# Minibinder variants against a DUF2383 domain-containing protein

Sequence of the target, a DUF2383 domain-containing protein: MQTTIEKAREKSHEETVTNLQHLLEKNYDAEKGYKEAMVKAKDVNLKEYLKNKSALRNRFATEISDVLVNLNEKPNESGSAAGSLHRTWMNVKESLSSDKDEAILEECIRGEKASVEEYQEVLDSKNFTPEITSMIANQKLEVEKSLNTIERLEDLA

Sequence of the starting binder: SMSEAEKAAVELKEKKRLLEESEEMVQEAIDIAISKKDKKLTKKLKALAAALKKINPYTTTLSEVKDFHEMMEDMLRLVRKKAAAQ

Backbone model:
């Protein structure tokens, strides 16, 4: 017979894992999207920016995966329909834009803003240990830092 | 105050509405591209429509659906701008 405390711990574990798997999926989608954009970009500074963003998202995914493994869970490595939609949207936007590199940067910023919102929603669940909360909050801050300094292609110089 | 089930139902209805509007905007853009005989853009917009149809409102957050809707608004604005310049 499960106690009330044991049921609450199981629910808390499930919510923690669900939120971490969601963030993991988003970071893999972002890494993949930044890699594809890097190949397409022409400006050297933009290519370097996208390379660094892809690497950052891979690191975030690794940090989240390590936490999931420590919770005795298998990290979900599959992509999402949302990620596919974003990449398909990029193909359309590039073809409609007179400046391909600016279009790529605009969508990077849109995706980064959406990522900040997703991170905050996860933090608002308040379902984590202090250590996991700190990891998620630090990842959010790293996204916000570059977002606050970059708006236009010339900002990359 | 609303129950959790009632909030989820309201949210789901809003996600479905936004996805329907998004699909309508893509279809309008396709119609414009066809009328301008822009075969390359037509093909890309049809791929976008197909990707949008794969979005499942039960597993997609409201925040994500709002982002998609905003992207489709931007897409239609750009298609209309290109068409007006021709």
């Amino acid at each position: 017979m499960q106690t009330t405390i044991e049921k609450a711990r199981e629910k808390s574990h499930e919510e923690t894992v669900t939120n971490l798997q969601h963030l993991l999926e988003k970071n893999y989608d972002a890494e993949k999207g930044y890699k594809e954009a890097m190949v397409k970009a022409k400006d050297v500074n933009l290519k370097e920016y996208l390379k660094n963003k892809s690497a950052l998202r891979n690191r975030f995914a690794t940090e989240i995966s390590d936490v999931l493994v420590n919770l005795n869970e298998k990290p979900n490595e599959s992509g999402s329909a949302a990620g596919s939609l974003h990449r398909t949207w990029m193909n359309v936007k590039e073809s409609l834009s007179s400046d391909k590199d600016e279009a790529i940067l605009e969508e990077c910023i849109r995706g980064e803003k959406a990522s900040v919102e997703e991170y905050q929603e996860v933090l608002d669940s308040k379902n984590f240990t202090p250590e996991i909360t700190s990891m998620i909050a630090n990842q959010k801050l790293e996204v916000e830092k570059s977002l606050n300094t970059i708006e236009r292609l010339e900002d990359l110089a | 105050s609303m129950s959790e089930a009632e909030k989820a139902a309201v949210e789901l209805k809003e996600k479905k509405r936004l996805l329907e509007e998004s699909e309508e905007m893509v279809q309008e853009a396709i119609d414009i591209a066809i009328s301008k005989k822009d075969k390359k853009l037509t093909k890309k917009l049809k791929a976008l429509a197909a990707a949008l149809k794969k979005i499942n409102p039960y597993t997609t957050t409201l925040s994500e659906v709002k982002d998609f809707h905003e992207m489709m608004e931007d897409m239609l604005r750009l298609v209309r701008k290109k068409a007006a310049a021709q």

All structures and binding effects described here were predicted by computation, and none was measured.

## The surface around target L85

The first design combined the binder mutations L52I and K54L in helix 2, where L52 rested on target L85 and K54 grazed target A81. It came out level with the start in the prediction. Both new residues kept the same contacts, and a salt bridge from binder E70 to target R110 disappeared without evident cost.

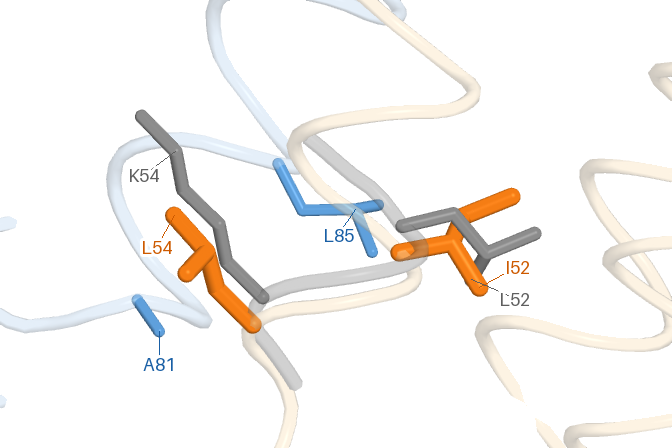
L52I and K54L with target A81 and L85; old side chains are gray, new ones orange and target residues blue. In every panel, a dashed line is a polar contact in that particular model; a bond that most other predictions lack is treated as absent in the text.

L52R alone placed a charge where the leucine had met target L85. Predicted binding was essentially unchanged. The arginine only brushed L85, suggesting that close packing at binder position 52 was dispensable.

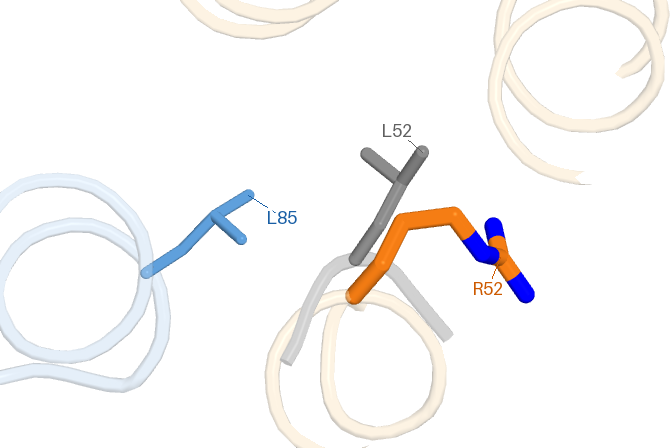
L52R with target L85.

The next design paired I55W with E64W. Binder I55, in a loop, had lain against target A81 and L85, while E64, in helix 3, had formed a salt bridge with target K26 near the like charge of target E118. The pair was expected to hurt binding. Both tryptophans settled on target A82 and L85, and the salt bridge was lost. Two large rings may have crowded one small patch, although neither was tested alone.

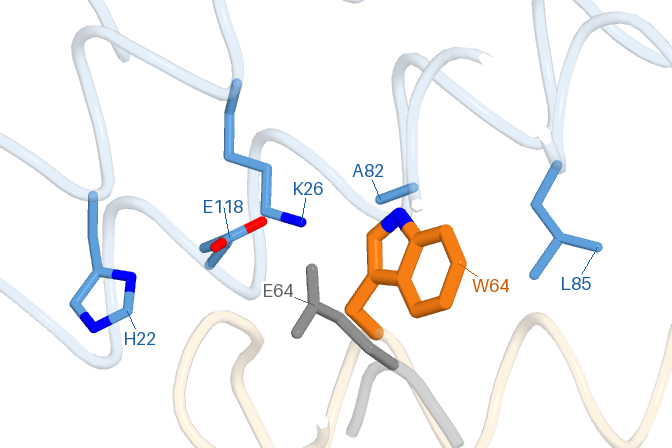
E64W with target H22, K26, A82, L85 and E118.

## Target W89 and its charged neighbors

M71N shortened a helix 3 side chain that had contacted target H86 and W89. The prediction hardly moved, leaving the starting design as the current lead. The asparagine retained W89 but lost H86, so the full reach of methionine appeared unnecessary.

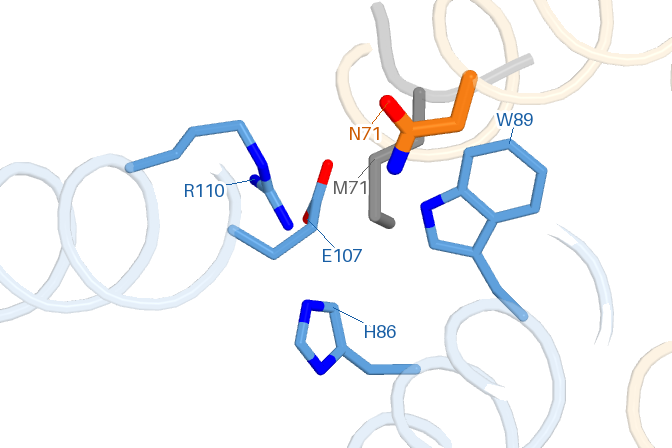
M71N with target H86, W89, E107 and R110.

D74E added one methylene group to a binder aspartate that leaned on target W89 and formed a salt bridge with target R110. This design came out ahead in the prediction and became the current lead. The glutamate kept both contacts and added a salt bridge to target K93, while binder E70 lost its bridge to R110. Reaching the lysine probably outweighed the new proximity to the acidic target residues E106 and E107.

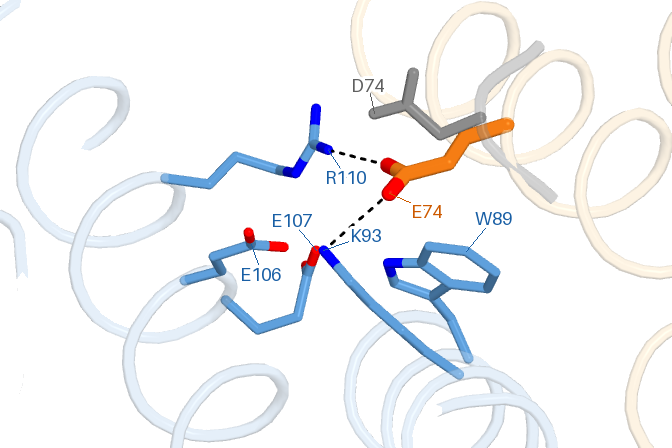
D74E with target W89, K93, E106, E107 and R110.

## The face spanning target A82 to R110

With D74E in place, F68M replaced a helix 3 ring that sat against target A82 and L85. It was expected to neither help nor hurt. Methionine touched the same residues, implying that this contact did not require an aromatic group.

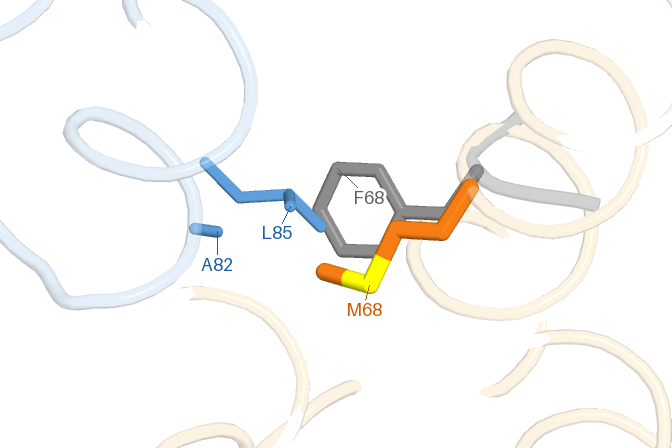
F68M with target A82 and L85.

A8E and M71F were introduced together. Binder A8, in helix 1, had no consistent contact with the target, whereas M71 lay against target H86, W89 and R110. The design was predicted to be on a par with the current lead. Position 8 stayed out of the interface, and phenylalanine kept the methionine's partners. Binder E74 lost its salt bridge to target R110, hinting that this bridge was not essential.

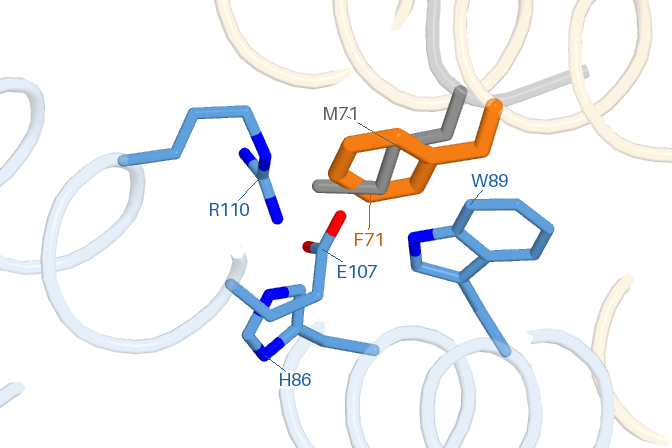
M71F with target H86, W89, E107 and R110.

A51F enlarged a helix 2 alanine that touched target L85. It made little difference to the prediction. The ring covered target S84 as well as L85, but binder L48 lost contact with target V92, and these changes may have offset each other.

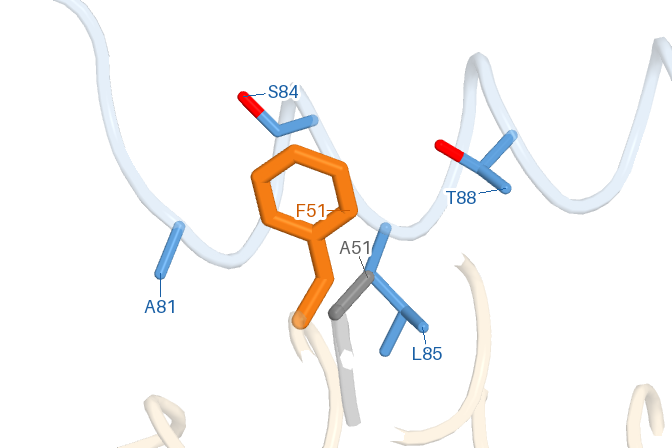
A51F with target A81, S84, L85 and T88.

## The target helix from R110 to E121

D67M exchanged a helix 3 aspartate that had only skimmed target A114. The mutation was expected to help, and it joined D74E in the current lead. Methionine lay against target R110, whose long side chain offers a nonpolar surface beneath its charged tip. The gain plausibly came from this packing, from removing a carboxylate that had no target partner, or from both.

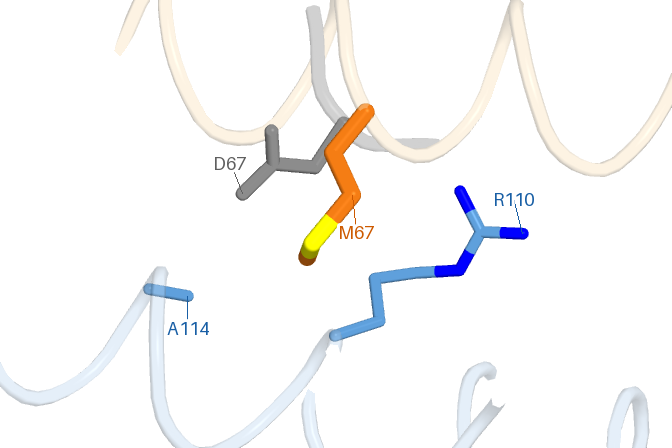
D67M with target R110 and A114.

S63I was then combined with F68A. Binder S63 had hydrogen-bonded to target E117, and F68 had covered target A82 and L85. In the prediction the pair came out ahead, and both mutations were carried into the current lead. Isoleucine gave up the hydrogen bond but spread across target A114, E117, E118 and E121, while the alanine made only glancing contact with L85. Binder L48 also gained contact with target L85. Packing along the nonpolar stems of the glutamates was a plausible benefit, but the contributions of the two mutations could not be separated.

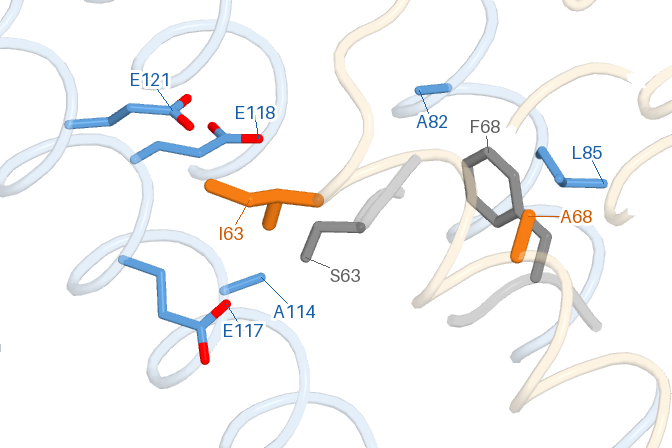
S63I and F68A with target A82, L85, A114, E117, E118 and E121.

## The target helix from T88 to S95

L48I and K54I altered two helix 2 positions. Binder L48 had nestled among target L85, T88, W89 and V92, and K54 had lightly touched target A81. Predicted binding stayed close to that of the current lead. Binder I48 kept only W89 and V92, while I54 sat more firmly on A81 and binder K44 hydrogen-bonded to target S95. Gains and losses may have balanced.

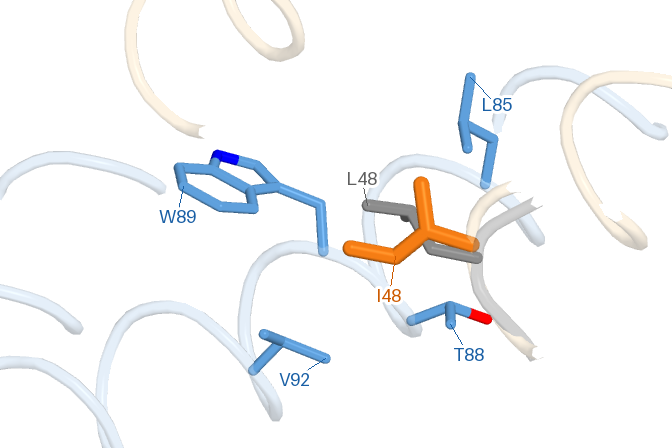
L48I with target L85, T88, W89 and V92.

K44R and A47G changed a binder lysine resting on target S95 and an alanine at the fringe of target T88. Their combined effect was predicted to be neutral. Arginine and glycine reproduced those contacts, suggesting tolerant positions, although binder L48 no longer reached target V92.

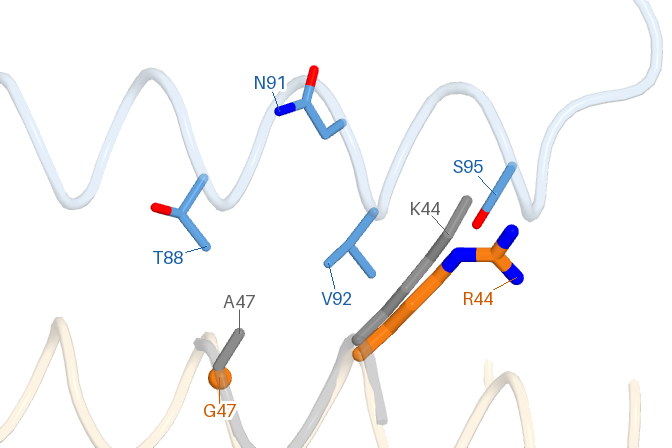
K44R and A47G with target T88, N91, V92 and S95.

M75A removed most of a helix 3 side chain that met target W89. The design came out neither ahead nor behind in the prediction. Alanine still contacted the tryptophan, so the helix probably ran close enough for a methyl group to suffice.

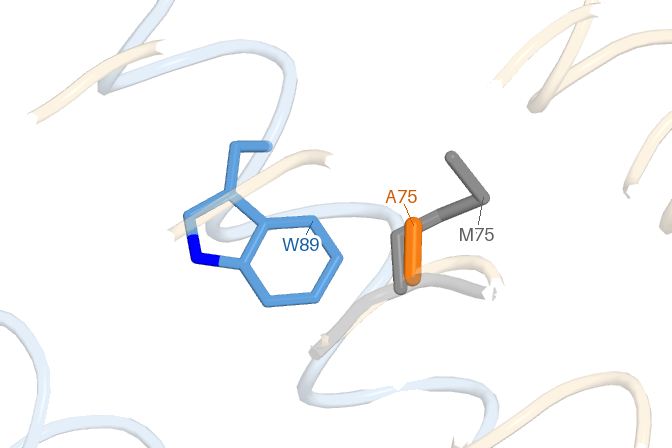
M75A with target W89.

K44L removed the charge from the binder residue lying against target S95. No appreciable change in binding was expected. Leucine made only faint contacts with target N91, V92 and S95. Together with the arginine variant, this suggested that position 44 contributed little through its charge.

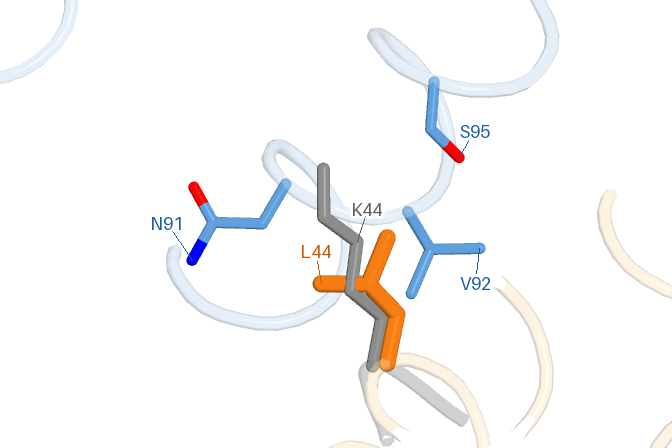
K44L with target N91, V92 and S95.

## Charged patches and the edges of the interface

E64N neutralized a binder glutamate that touched target A82 and formed a salt bridge with K26, close to the acidic target residues D29 and E118. The design roughly matched the current lead in the prediction. Asparagine kept A82, lost K26 and hydrogen-bonded to E118. The new bond and relief from repulsion may have compensated for the salt bridge.

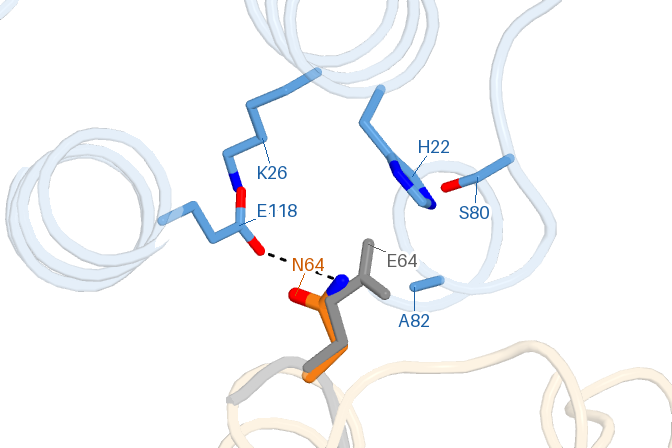
E64N with target H22, K26, S80, A82 and E118.

I63L was paired with E74W. Binder I63 had spanned target A114, E117, E118 and E121, while E74 had contacted W89 and formed salt bridges with K93 and R110. This design came out far behind the current lead in the prediction. Leucine retained only E117 and E118, and tryptophan kept W89 but neither bridge. Lost charge pairing, a poorer fit at position 63, or both could have explained the large drop.

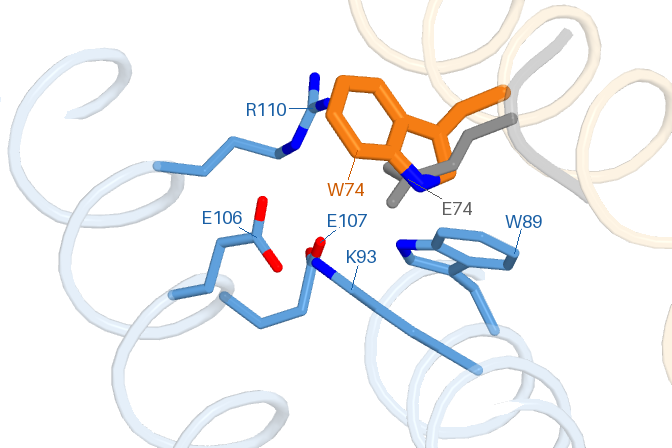
E74W with target W89, K93, E106, E107 and R110.

L41I shifted the branch point of a helix 2 side chain that touched target L96. The predicted effect was negligible. Isoleucine preserved that contact, and binder K44 gained a hydrogen bond to target S95. Either aliphatic shape appeared adequate here.

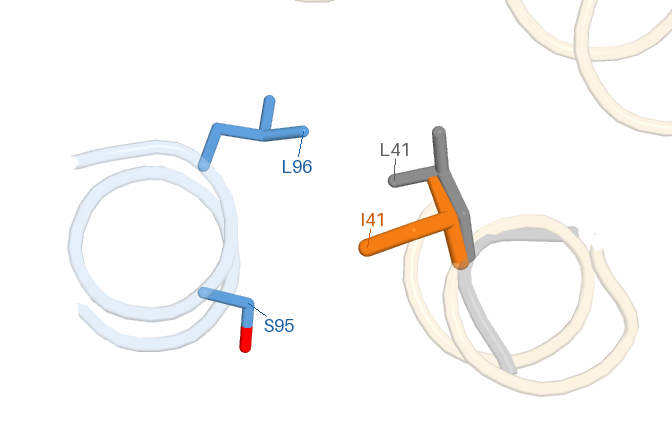
L41I with target S95 and L96.

## What the target favored in a binder

The best design overall carried S63I, D67M, F68A and D74E, all in helix 3. It came out far ahead of the start in the prediction, and its interface was modelled with confidence.

Final binder sequence: SMSEAEKAAVELKEKKRLLEESEEMVQEAIDIAISKKDKKLTKKLKALAAALKKINPYTTTLIEVKMAHEMMEEMLRLVRKKAAAQ

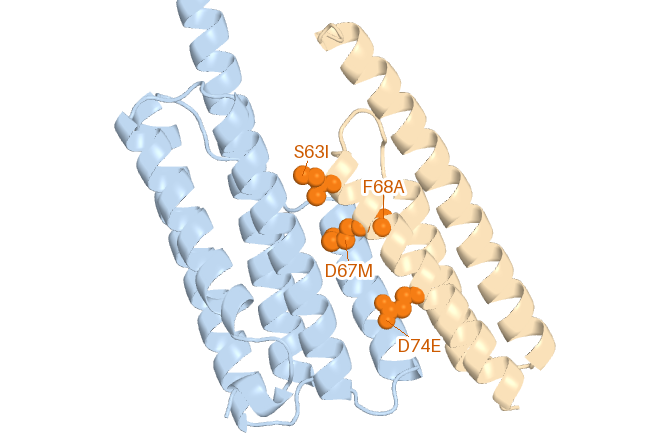
The final complex, with the target in pale blue, the binder in pale orange and the side chains that differ from the start as orange spheres.

The modelled interface rested on a largely hydrophobic strip formed by target L85, W89, V92 and L96. Binder L41, L48, A51, L52, I55, M71, M75 and L78 covered it with nonpolar side chains. Their exact identity often mattered little: positions 51, 52, 71 and 75 each accepted a very different residue, and extra aromatic bulk at 51 or 71 brought no predicted gain.

The predictions favored glutamate at binder position 74, long enough to reach target K93 as well as R110, and methionine at 67 against R110. They also favored isoleucine at 63, lying across target A114 to E121, in combination with a small alanine at 68. Position 64 accepted either glutamate or asparagine.

They disfavored paired tryptophans at binder positions 55 and 64 and, more strongly, tryptophan at 74 combined with leucine at 63. On this target, predicted binding appeared to benefit most from side chains that complemented the charged surface beside the hydrophobic strip, either by pairing with its charges or by lying along the nonpolar stems beneath them.